Covering a protein surface that mixes hydrophobic side chains with charged ones poses a chemical problem: a binder has to bury the first kind without leaving the second stripped of water and unpaired. Here the surface belonged to a ClpX-type ZB domain-containing protein from Bacilli, possibly a single domain of it, and the binder was a nanobody. Every structure and outcome described here was computed, and none was measured.

Target sequence: MNNELAGLYECFNKDGIALFTDKLIEFINKYEYVFSKFVFKDTLEAIKKFDSIDFYLGTSEDNLEAMVFHYSGQMKKATEEEICYNVIHLIWDIATFMTQEVCPSCQDENLKIASSIDGTKIYKTCDNCLITILNNEFIDRPQEMISATKEQVNKIV

Starting nanobody: QVQLVETGGGLVQAGGSLRLSCATSGFAFSLNHMGWYRQAPGKERELVASITDGGRTNYADSVKGRFTISRDNAKNTISLEMNSLKPDDTAVYYCNILPYRFAIKQNWGQGTQVTVSS

Predicted complex (target, then binder):
């Protein structure tokens, strides 16, 4: 598990973002039993079905390269929990589109576009202060949100 | 298994202060955003303060300037300093992991009762 993930991270520059993302999803599928200890069932089932072609990139390639490089050495000695959190957070940062709209609460981050598990609700949310907006109204953050697809993002932007 | 133990609640006069503490175990504390929530009788649980894994804080408008969240990654604890307490702050206070990315499992502790008398 550890050495396999570290190998995926070391290949980031050779593979590029799309292939790297699909390999991370394959890694999640291979180790589903481990991920299910830490990630809600419906969220994990949704992530397992992600295809990189369906998502706009959520961060710059330079920022992603820096994050992957920073974590690559750590994964060789990481616990199962640390691996699961790192992989899940990285998928979120890759696949969850960041708009140019500044968060009205903290004014430090741009809002991201997320979806309900069933795809019927499209949210704007802030990774810093966790405000969540649905239909131009502030709501309590749902327990489960997933990355919005290109199709869903295009309906809002 | 995730465990969260809240302490430091009690009865206090309006204008008084309390410091809540949350001892955590069973997860990678330093990699997670953390929050303090509260639930008054007959109301929904609400987030009152949050702290990122990097130490950035955010507060609900109702507590800004009065409450301070902090974390100690060496001890796997978070704290909430509550000053200038008002009767409206009366609630059970809970700590938890803050799910800002994909949802991770939340396990709720028993909480700690804060009662502010006038």
């Amino acid at each position: 598990m550890n050495n396999e993930l570290a190998g995926l991270y070391e290949c980031f520059n050779k593979d590029g973002i799309a292939l790297f993302t699909d390999k991370l999803i394959e890694f999640i599928n291979k180790y589903e039993y481990v991920f299910s200890k830490f990630v809600f069932k419906d969220t994990l089932e949704a992530i397992k079905k992600f295809d990189s072609i369906d998502f706009y990139l959520g961060t710059s390639e330079d920022n992603l390269e820096a994050m992957v490089f920073h974590y690559s050495g750590q994964m060789k000695k990481a616990t199962e929990e640390e691996i699961c959190y790192n992989v899940i957070h990285l998928i979120w940062d890759i696949a969850t589109f960041m708009t140019q709209e500044v968060c009205p609460s903290c004014q430090d981050e741009n809002l991201k576009i997320a979806s309900s598990i069933d795809g019927t609700k499209i949210y704007k949310t802030c990774d810093n202060c966790l405000i969540t907006i649905l239909n131009n109204e502030f709501i309590d953050r749902p327990q489960e949100m997933i990355s919005a697809t290109k199709e869903q993002v295009n309906k809002i932007v | 298994q995730v465990q969260l133990v809240e302490t430091g609640g009690g009865l206090v006069q309006a204008g008084g202060s309390l410091r809540l503490s949350c001892a955590t175990s069973g997860f990678a504390f330093s990699l997670n955003h953390m929050g303090w929530y509260r639930q008054a009788p007959g109301k929904e649980r609400e987030l009152v303060a949050s702290i990122t894994d990097g130490g950035r804080t955010n507060y609900a408008d109702s507590v800004k300037g009065r409450f301070t969240i902090s974390r100690d990654n060496a001890k796997n604890t978070i704290s909430l300093e509550m000053n200038s307490l008002k009767p409206d702050d009366t609630a059970v206070y809970y700590c938890n992991i803050l799910p800002y990315r994909f949802a991770i499992k939340q396990n709720w502790g028993q909480g700690t009762q804060v009662t502010v008398s006038s």

Residues are numbered sequentially along each chain, not by an antibody scheme. Every replacement was made in the binder, on the best design so far, called the parent.

Trial 1 made Arg101Gly/Ile104Trp in CDR3. The starting design had no reliable predicted pose, so neither old residue had contacts to assign. The variant was superior by the score and became the parent. Trp104 lay against target Phe38, Val39, Glu81, Cys84 and Tyr85, and the Gly101 backbone hydrogen-bonded to target Arg141. The indole may have supplied an anchor and the glycine room for the loop, but their effects could not be separated.

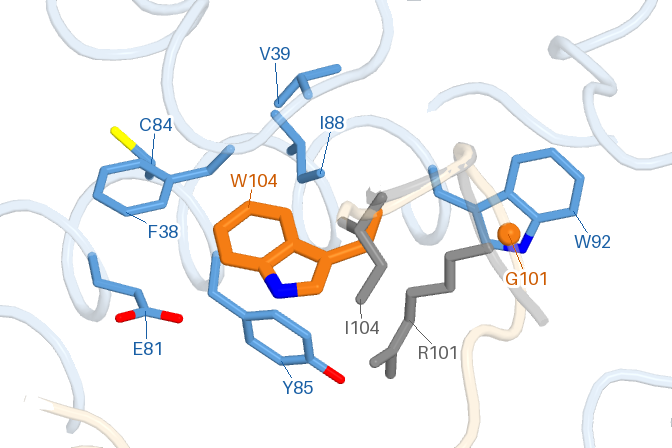
Ile104Trp and Arg101Gly near target Phe38, Tyr85 and Trp92, with old side chains gray, new ones orange and target residues blue. Throughout, dashed lines are the polar contacts of just the one model drawn; a bond that most other predictions lack is treated as absent in the text.

Trial 2 was Asn32Leu in CDR1, where the asparagine had hydrogen-bonded to target Tyr85 and rested against it. By the score the leucine was superior, and it was kept. It still touched Tyr85, while binder Gln1, Val2 and Leu31 gained contacts with target Phe38, Glu81 and Met75, respectively. Nonpolar cover for the tyrosine ring seemed to be worth more than the hydrogen bond.

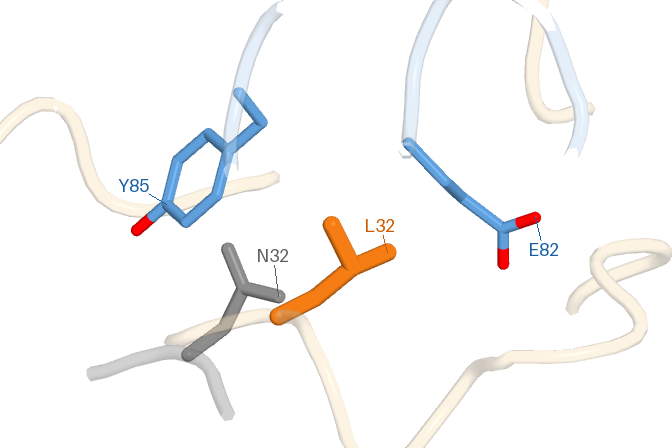
Asn32Leu beside target Glu82 and Tyr85.

Trial 3 tested Phe102Ile. This CDR3 phenylalanine sat in a largely hydrophobic pocket formed by target Thr43, Ile47, Phe50, Ile88, Ile91, Trp92 and Ile146. The replacement proved inferior by the score. Isoleucine reached only Ile47, Ile88 and Trp92, and probably left the pocket partly empty.

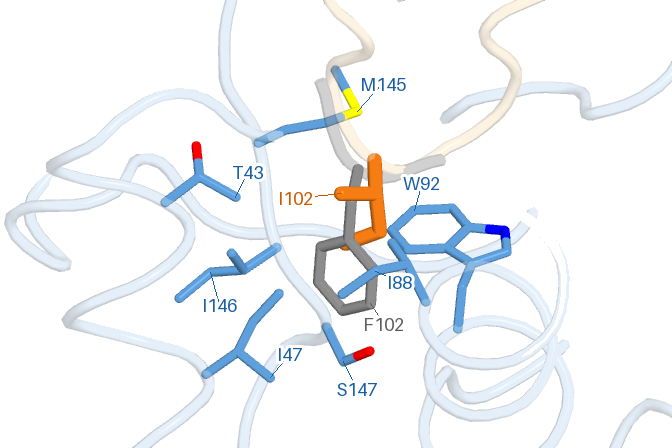
Phe102Ile among target Ile47, Ile88, Trp92 and Ile146.

Trial 4 combined Arg56Ile/Trp104Asp. Arg56, in CDR2, had formed a salt bridge with target Glu109, and Trp104 had covered the patch around target Phe38, Val39, Tyr85 and Ile88. The score placed the pair as inferior to the parent. Ile56 found no lasting partner, Asp104 touched Tyr85 and hydrogen-bonded to target His89, and binder Gln1 left Phe38. Either the broken salt bridge or a carboxylate on a mostly nonpolar patch could have been responsible.

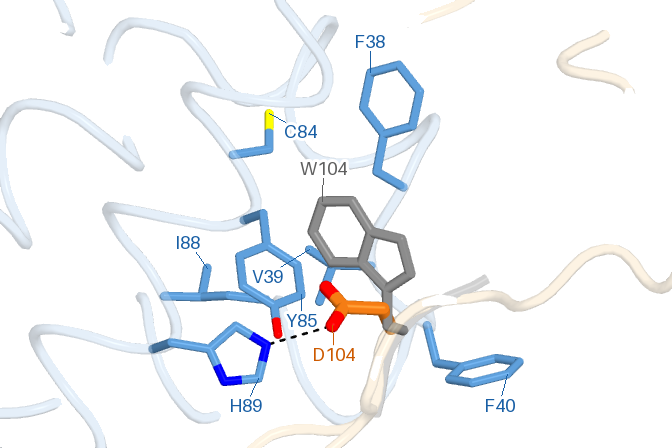
Trp104Asp with target Phe38, Val39, Tyr85 and His89.

In trial 5, Ala28Asn/Leu98Met/Gly101Ile altered three residues whose backbones hydrogen-bonded to target Glu82, Tyr85 and Arg141, respectively; Leu98 also touched target Leu130. This design was inferior by the score. Asn28 and Met98 preserved the old contacts, whereas Ile101 gave up Arg141 to lie against target Ile88, His89 and Trp92. Binder Tyr100 lost its bond to target Asp93, and Trp104 its contact with Glu81. Bulk at 101 may have displaced the loop, though that replacement was not tested alone.

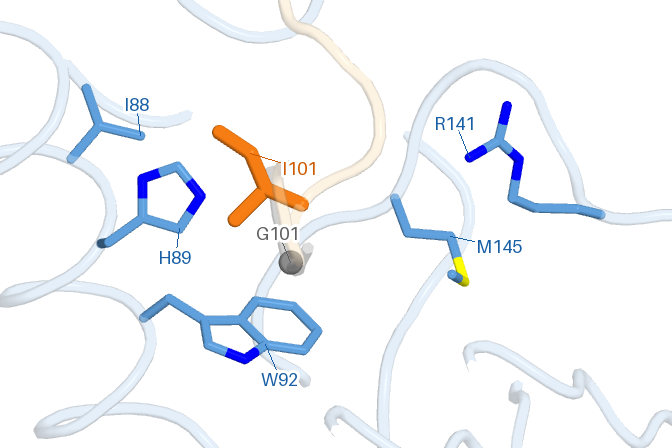
Gly101Ile near target Ile88, His89, Trp92 and Arg141.

Trial 6, Trp104Ile, removed the indole that spanned target Phe38, Val39, Glu81, Cys84, Tyr85 and Ile88. The score was essentially unchanged, and the parent stayed. Ile104 touched only Tyr85, and binder Gln1 and Lys105 lost contacts with Phe38 and Val39. The contacts did not explain this tolerance, which cautioned against crediting tryptophan alone for trial 1.

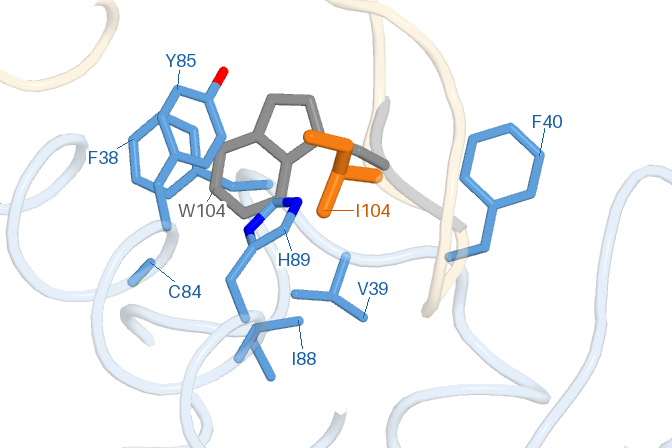
Trp104Ile with target Phe38, Val39, Tyr85 and Ile88.

Trial 7 made Tyr100His in CDR3. The tyrosine had lain against target His89, Trp92 and Asp127, hydrogen-bonding to Asp93 and, through its backbone, to His89. The two designs were about level by the score, so tyrosine remained. Histidine lost Trp92 and Asp93 but held His89 and Asp127 and added a backbone bond to target Arg141, apparently an even trade.

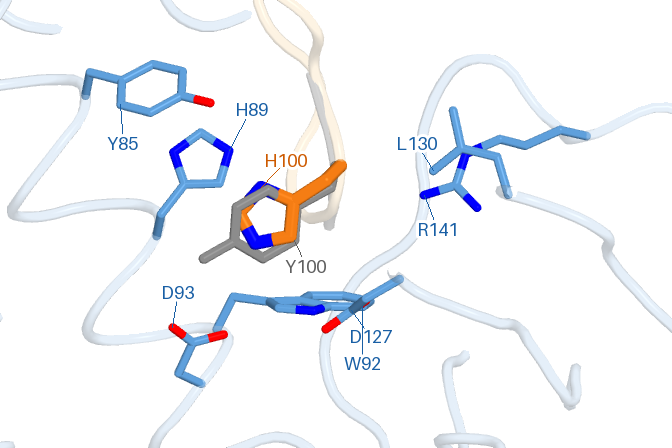
Tyr100His among target His89, Trp92, Asp93, Asp127 and Arg141.

Trial 8 introduced Phe29Trp/Leu31Gln/Lys105Glu. Phe29 had only grazed target Glu82, and Leu31 had rested on target Tyr71, Gln74 and Met75. Lys105 had hydrogen-bonded to the backbone of target Ser36 and Phe38 and lain along Phe38, Val39 and Phe40. The score hardly moved, and none was adopted. Trp29 had no stable contact and Glu105 merely brushed Phe40, but Gln31 hydrogen-bonded to target Gln74 and Asn86, and binder Trp104 reached His89. These gains may have offset the losses, which extended to binder Gln1, Val2 and His33.

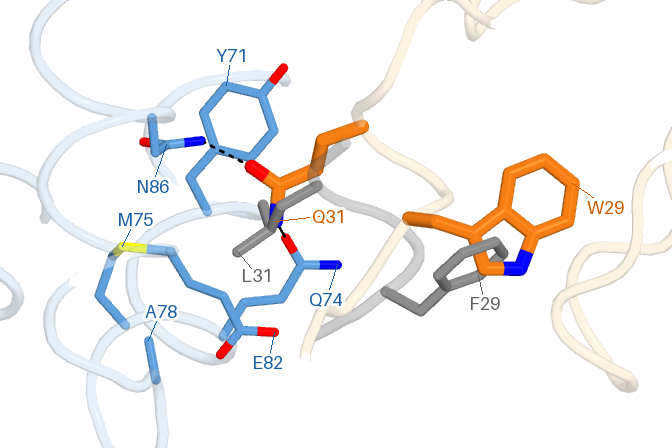
Leu31Gln and Phe29Trp near target Gln74, Glu82 and Asn86.

Trial 9 was Ile97Leu, at a CDR3 position touching target Glu81 and Tyr85. It was neither superior nor inferior by the score and was not retained. Leucine kept only Tyr85. Binder Ala103 gained a backbone bond with target Phe40, while Gln1, Leu31 and His33 lost contacts. Either isomer seemed adequate cover for the tyrosine.

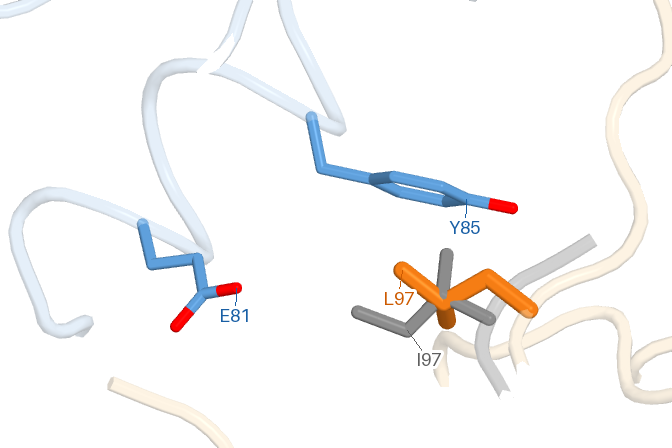
Ile97Leu beside target Glu81 and Tyr85.

Trial 10 made Leu31Ile/Gly101Asn/Phe102Glu, changing the leucine on target Tyr71, Gln74 and Met75, the glycine bonded to target Arg141, and the phenylalanine in the pocket. The result was inferior by the score. Ile31 touched target Gln74 and Glu82, and Asn101 touched Trp92. Glu102 lay outside the pocket, against target Gln143 and in a salt bridge with Arg141, and the neighboring backbone bonds rearranged. The vacated pocket was a likely cost, consistent with trial 3, although the other replacements could have contributed.

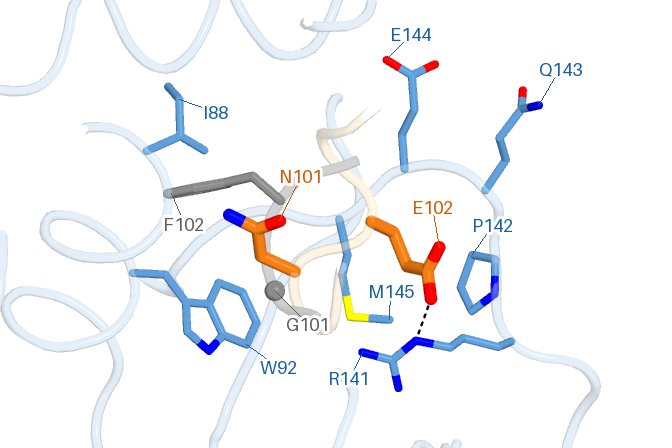
Phe102Glu and Gly101Asn near target Trp92, Arg141 and Gln143.

Trial 11, Leu31Lys, put a charge where leucine had met target Tyr71, Gln74 and Met75. By the score it made no real difference, and leucine stayed. Lysine lay along target His70 and Tyr71 and hydrogen-bonded to His70. Binder Phe27 gained a contact with Tyr85, while His33, Asn58 and Tyr100 each lost one. The position seemed exposed enough to accept a long polar side chain.

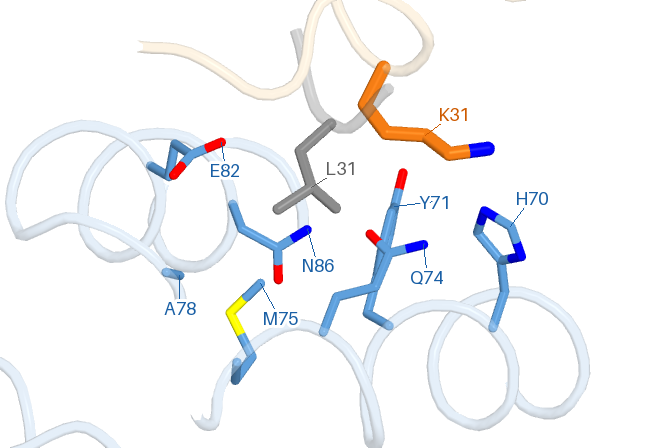
Leu31Lys with target His70, Tyr71, Gln74 and Met75.

Trial 12 tested Ala28Lys in CDR1, where alanine had offered only a backbone hydrogen bond to target Glu82. Lysine was superior by the score, giving a new parent. It kept that bond and laid its side chain against Glu82, although binder Gln1 and Val2 lost their contact with Phe38 and bond to Glu81, respectively. A positive charge plausibly suited this acidic stretch of helix, even with no salt bridge in this model.

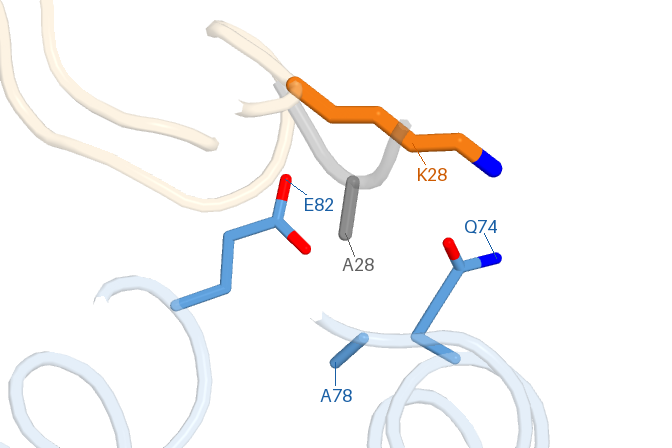
Ala28Lys near target Gln74, Ala78 and Glu82.

Trial 13 combined Ser50Thr/Pro99Asn/Tyr100Asn. Ser50 in CDR2 and Pro99 in CDR3 had only brushed target Asn128 and Arg141, respectively, while Tyr100 had engaged target His89, Trp92, Asp93 and Asp127. On the score, the combination came out inferior. Thr50 bonded to the Asn128 backbone and the Asn99 backbone to Arg141, but Asn100 held only Asp127. Despite some gains elsewhere, binder Leu98 lost its bond to Tyr85 and Leu31 left Gln74. Since histidine had been tolerated at 100, losing a ring there may have mattered, as may losing proline's rigidity.

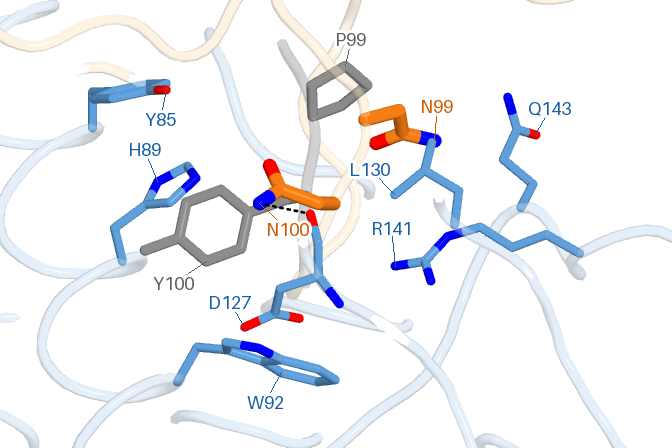
Tyr100Asn and Pro99Asn near target His89, Trp92, Asp127 and Arg141.

Trial 14 was Leu98Ile, at the CDR3 residue that touched target Leu130 and bonded through its backbone to Tyr85. The score judged it inferior. Isoleucine kept Leu130 but lost the bond. Binder Asp53 and Leu31 also lost contacts with target Tyr71 and Glu82, while Val2 and Phe27 gained others. A small shift of the pose in this parent was one possible cause.

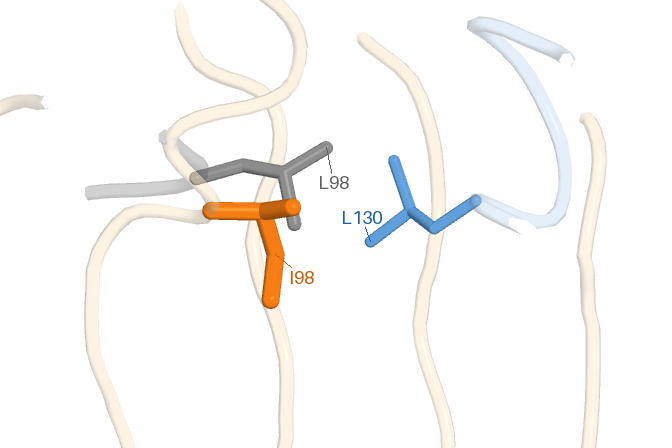
Leu98Ile beside target Leu130.

Trial 15 made Leu98Val, shortening the same residue next to target Leu130 and Tyr85. It scored about even with the parent, which was kept. Valine only skimmed both residues, and binder Trp104 lost target Ile88. Thus neither branching near the backbone nor the missing hydrogen bond readily explained trial 14.

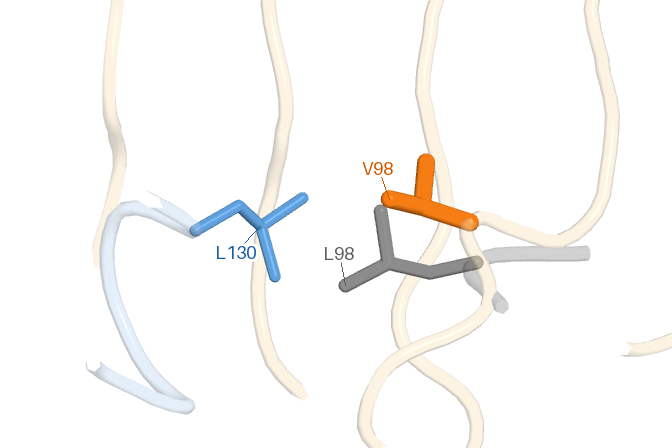
Leu98Val beside target Leu130.

Trial 16, Leu31Val, changed a leucine that in this parent rested on target Gln74 and Glu82. The variant was inferior by the score. Valine scarcely reached those residues or Tyr85, and binder Lys28 lost its side-chain contact with Glu82, though Gln1 gained a bond to the target Lys37 backbone. Given the earlier tolerance of glutamine and lysine, reach seemed more important here than hydrophobicity.

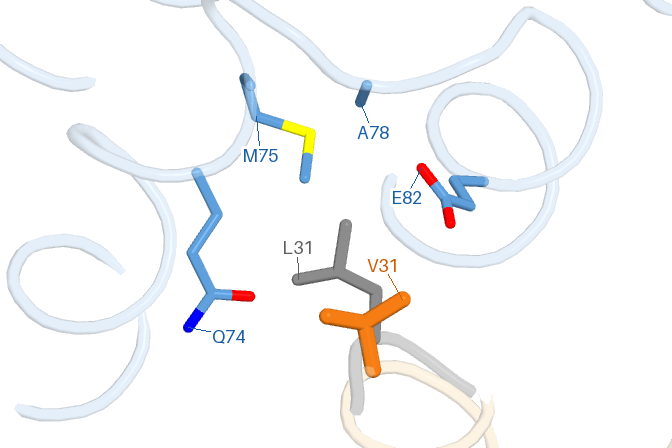
Leu31Val near target Gln74, Ala78 and Glu82.

Trial 17 tested Phe102Trp, enlarging the ring in the pocket around target Ile47, Phe50, Ile88 and Trp92. Tryptophan was inferior to phenylalanine by the score. It touched the same pocket residues, and binder Trp104 lost target Glu81. The contacts offered little explanation, though the larger ring may have crowded the site.

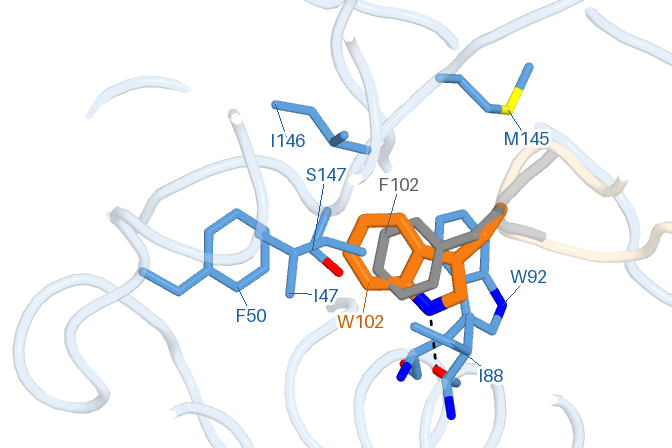
Phe102Trp among target Ile47, Phe50, Trp92 and Ile146.

Trial 18 made Phe27Gly/Leu98Ile/Ala103Pro. Phe27, in CDR1, had lain on target Glu81 and Glu82, Leu98 had engaged target Tyr85 and Leu130, and Ala103 had touched target Phe40 and Glu144. This design was far superior by the score and became the parent. Gly27 made no lasting contact, Ile98 kept both of leucine's interactions, Pro103 settled against target Phe40, Gln143 and Met145, and binder Lys28 formed a salt bridge with Glu82. Proline may have stiffened the loop beside Phe102, and glycine may have freed CDR1. Neither was isolated, and Leu98Ile alone had been inferior, so the gain could be assigned only to the set.

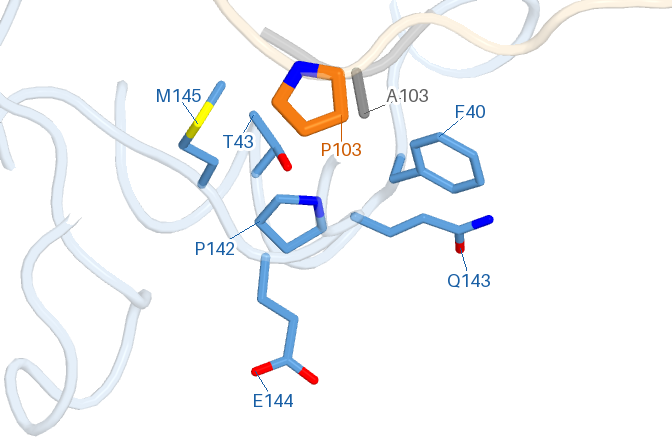
Ala103Pro near target Phe40, Gln143 and Met145.

The best design overall carried Phe27Gly/Ala28Lys/Asn32Leu/Leu98Ile/Arg101Gly/Ala103Pro/Ile104Trp. It was far superior to the start by the score, and its interface was predicted with confidence.

Final nanobody: QVQLVETGGGLVQAGGSLRLSCATSGGKFSLLHMGWYRQAPGKERELVASITDGGRTNYADSVKGRFTISRDNAKNTISLEMNSLKPDDTAVYYCNIIPYGFPWKQNWGQGTQVTVSS

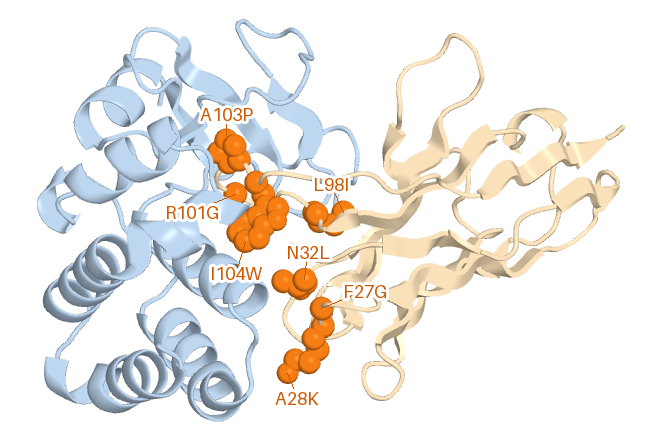
The final complex, with the target pale blue, the binder pale orange and side chains that differ from the start as orange spheres.

The predictions favored, most clearly, phenylalanine at binder position 102, filling the target pocket around Ile47, Phe50, Ile88 and Trp92. They also favored nonpolar cover for target Tyr85 from binder positions 32, 97 and 104, lysine at 28 beside target Glu82, a side chain with enough reach at 31, and tyrosine or histidine at 100 against target His89. Gly101, Gly27 and Pro103 were supported only in combinations, as was keeping Arg56 opposite target Glu109, and the choice at 98 depended on context. The predictions argued against a smaller or larger residue at 102 and valine at 31, and less certainly against an acid at 102 or 104, bulk at 101 and asparagine at 100.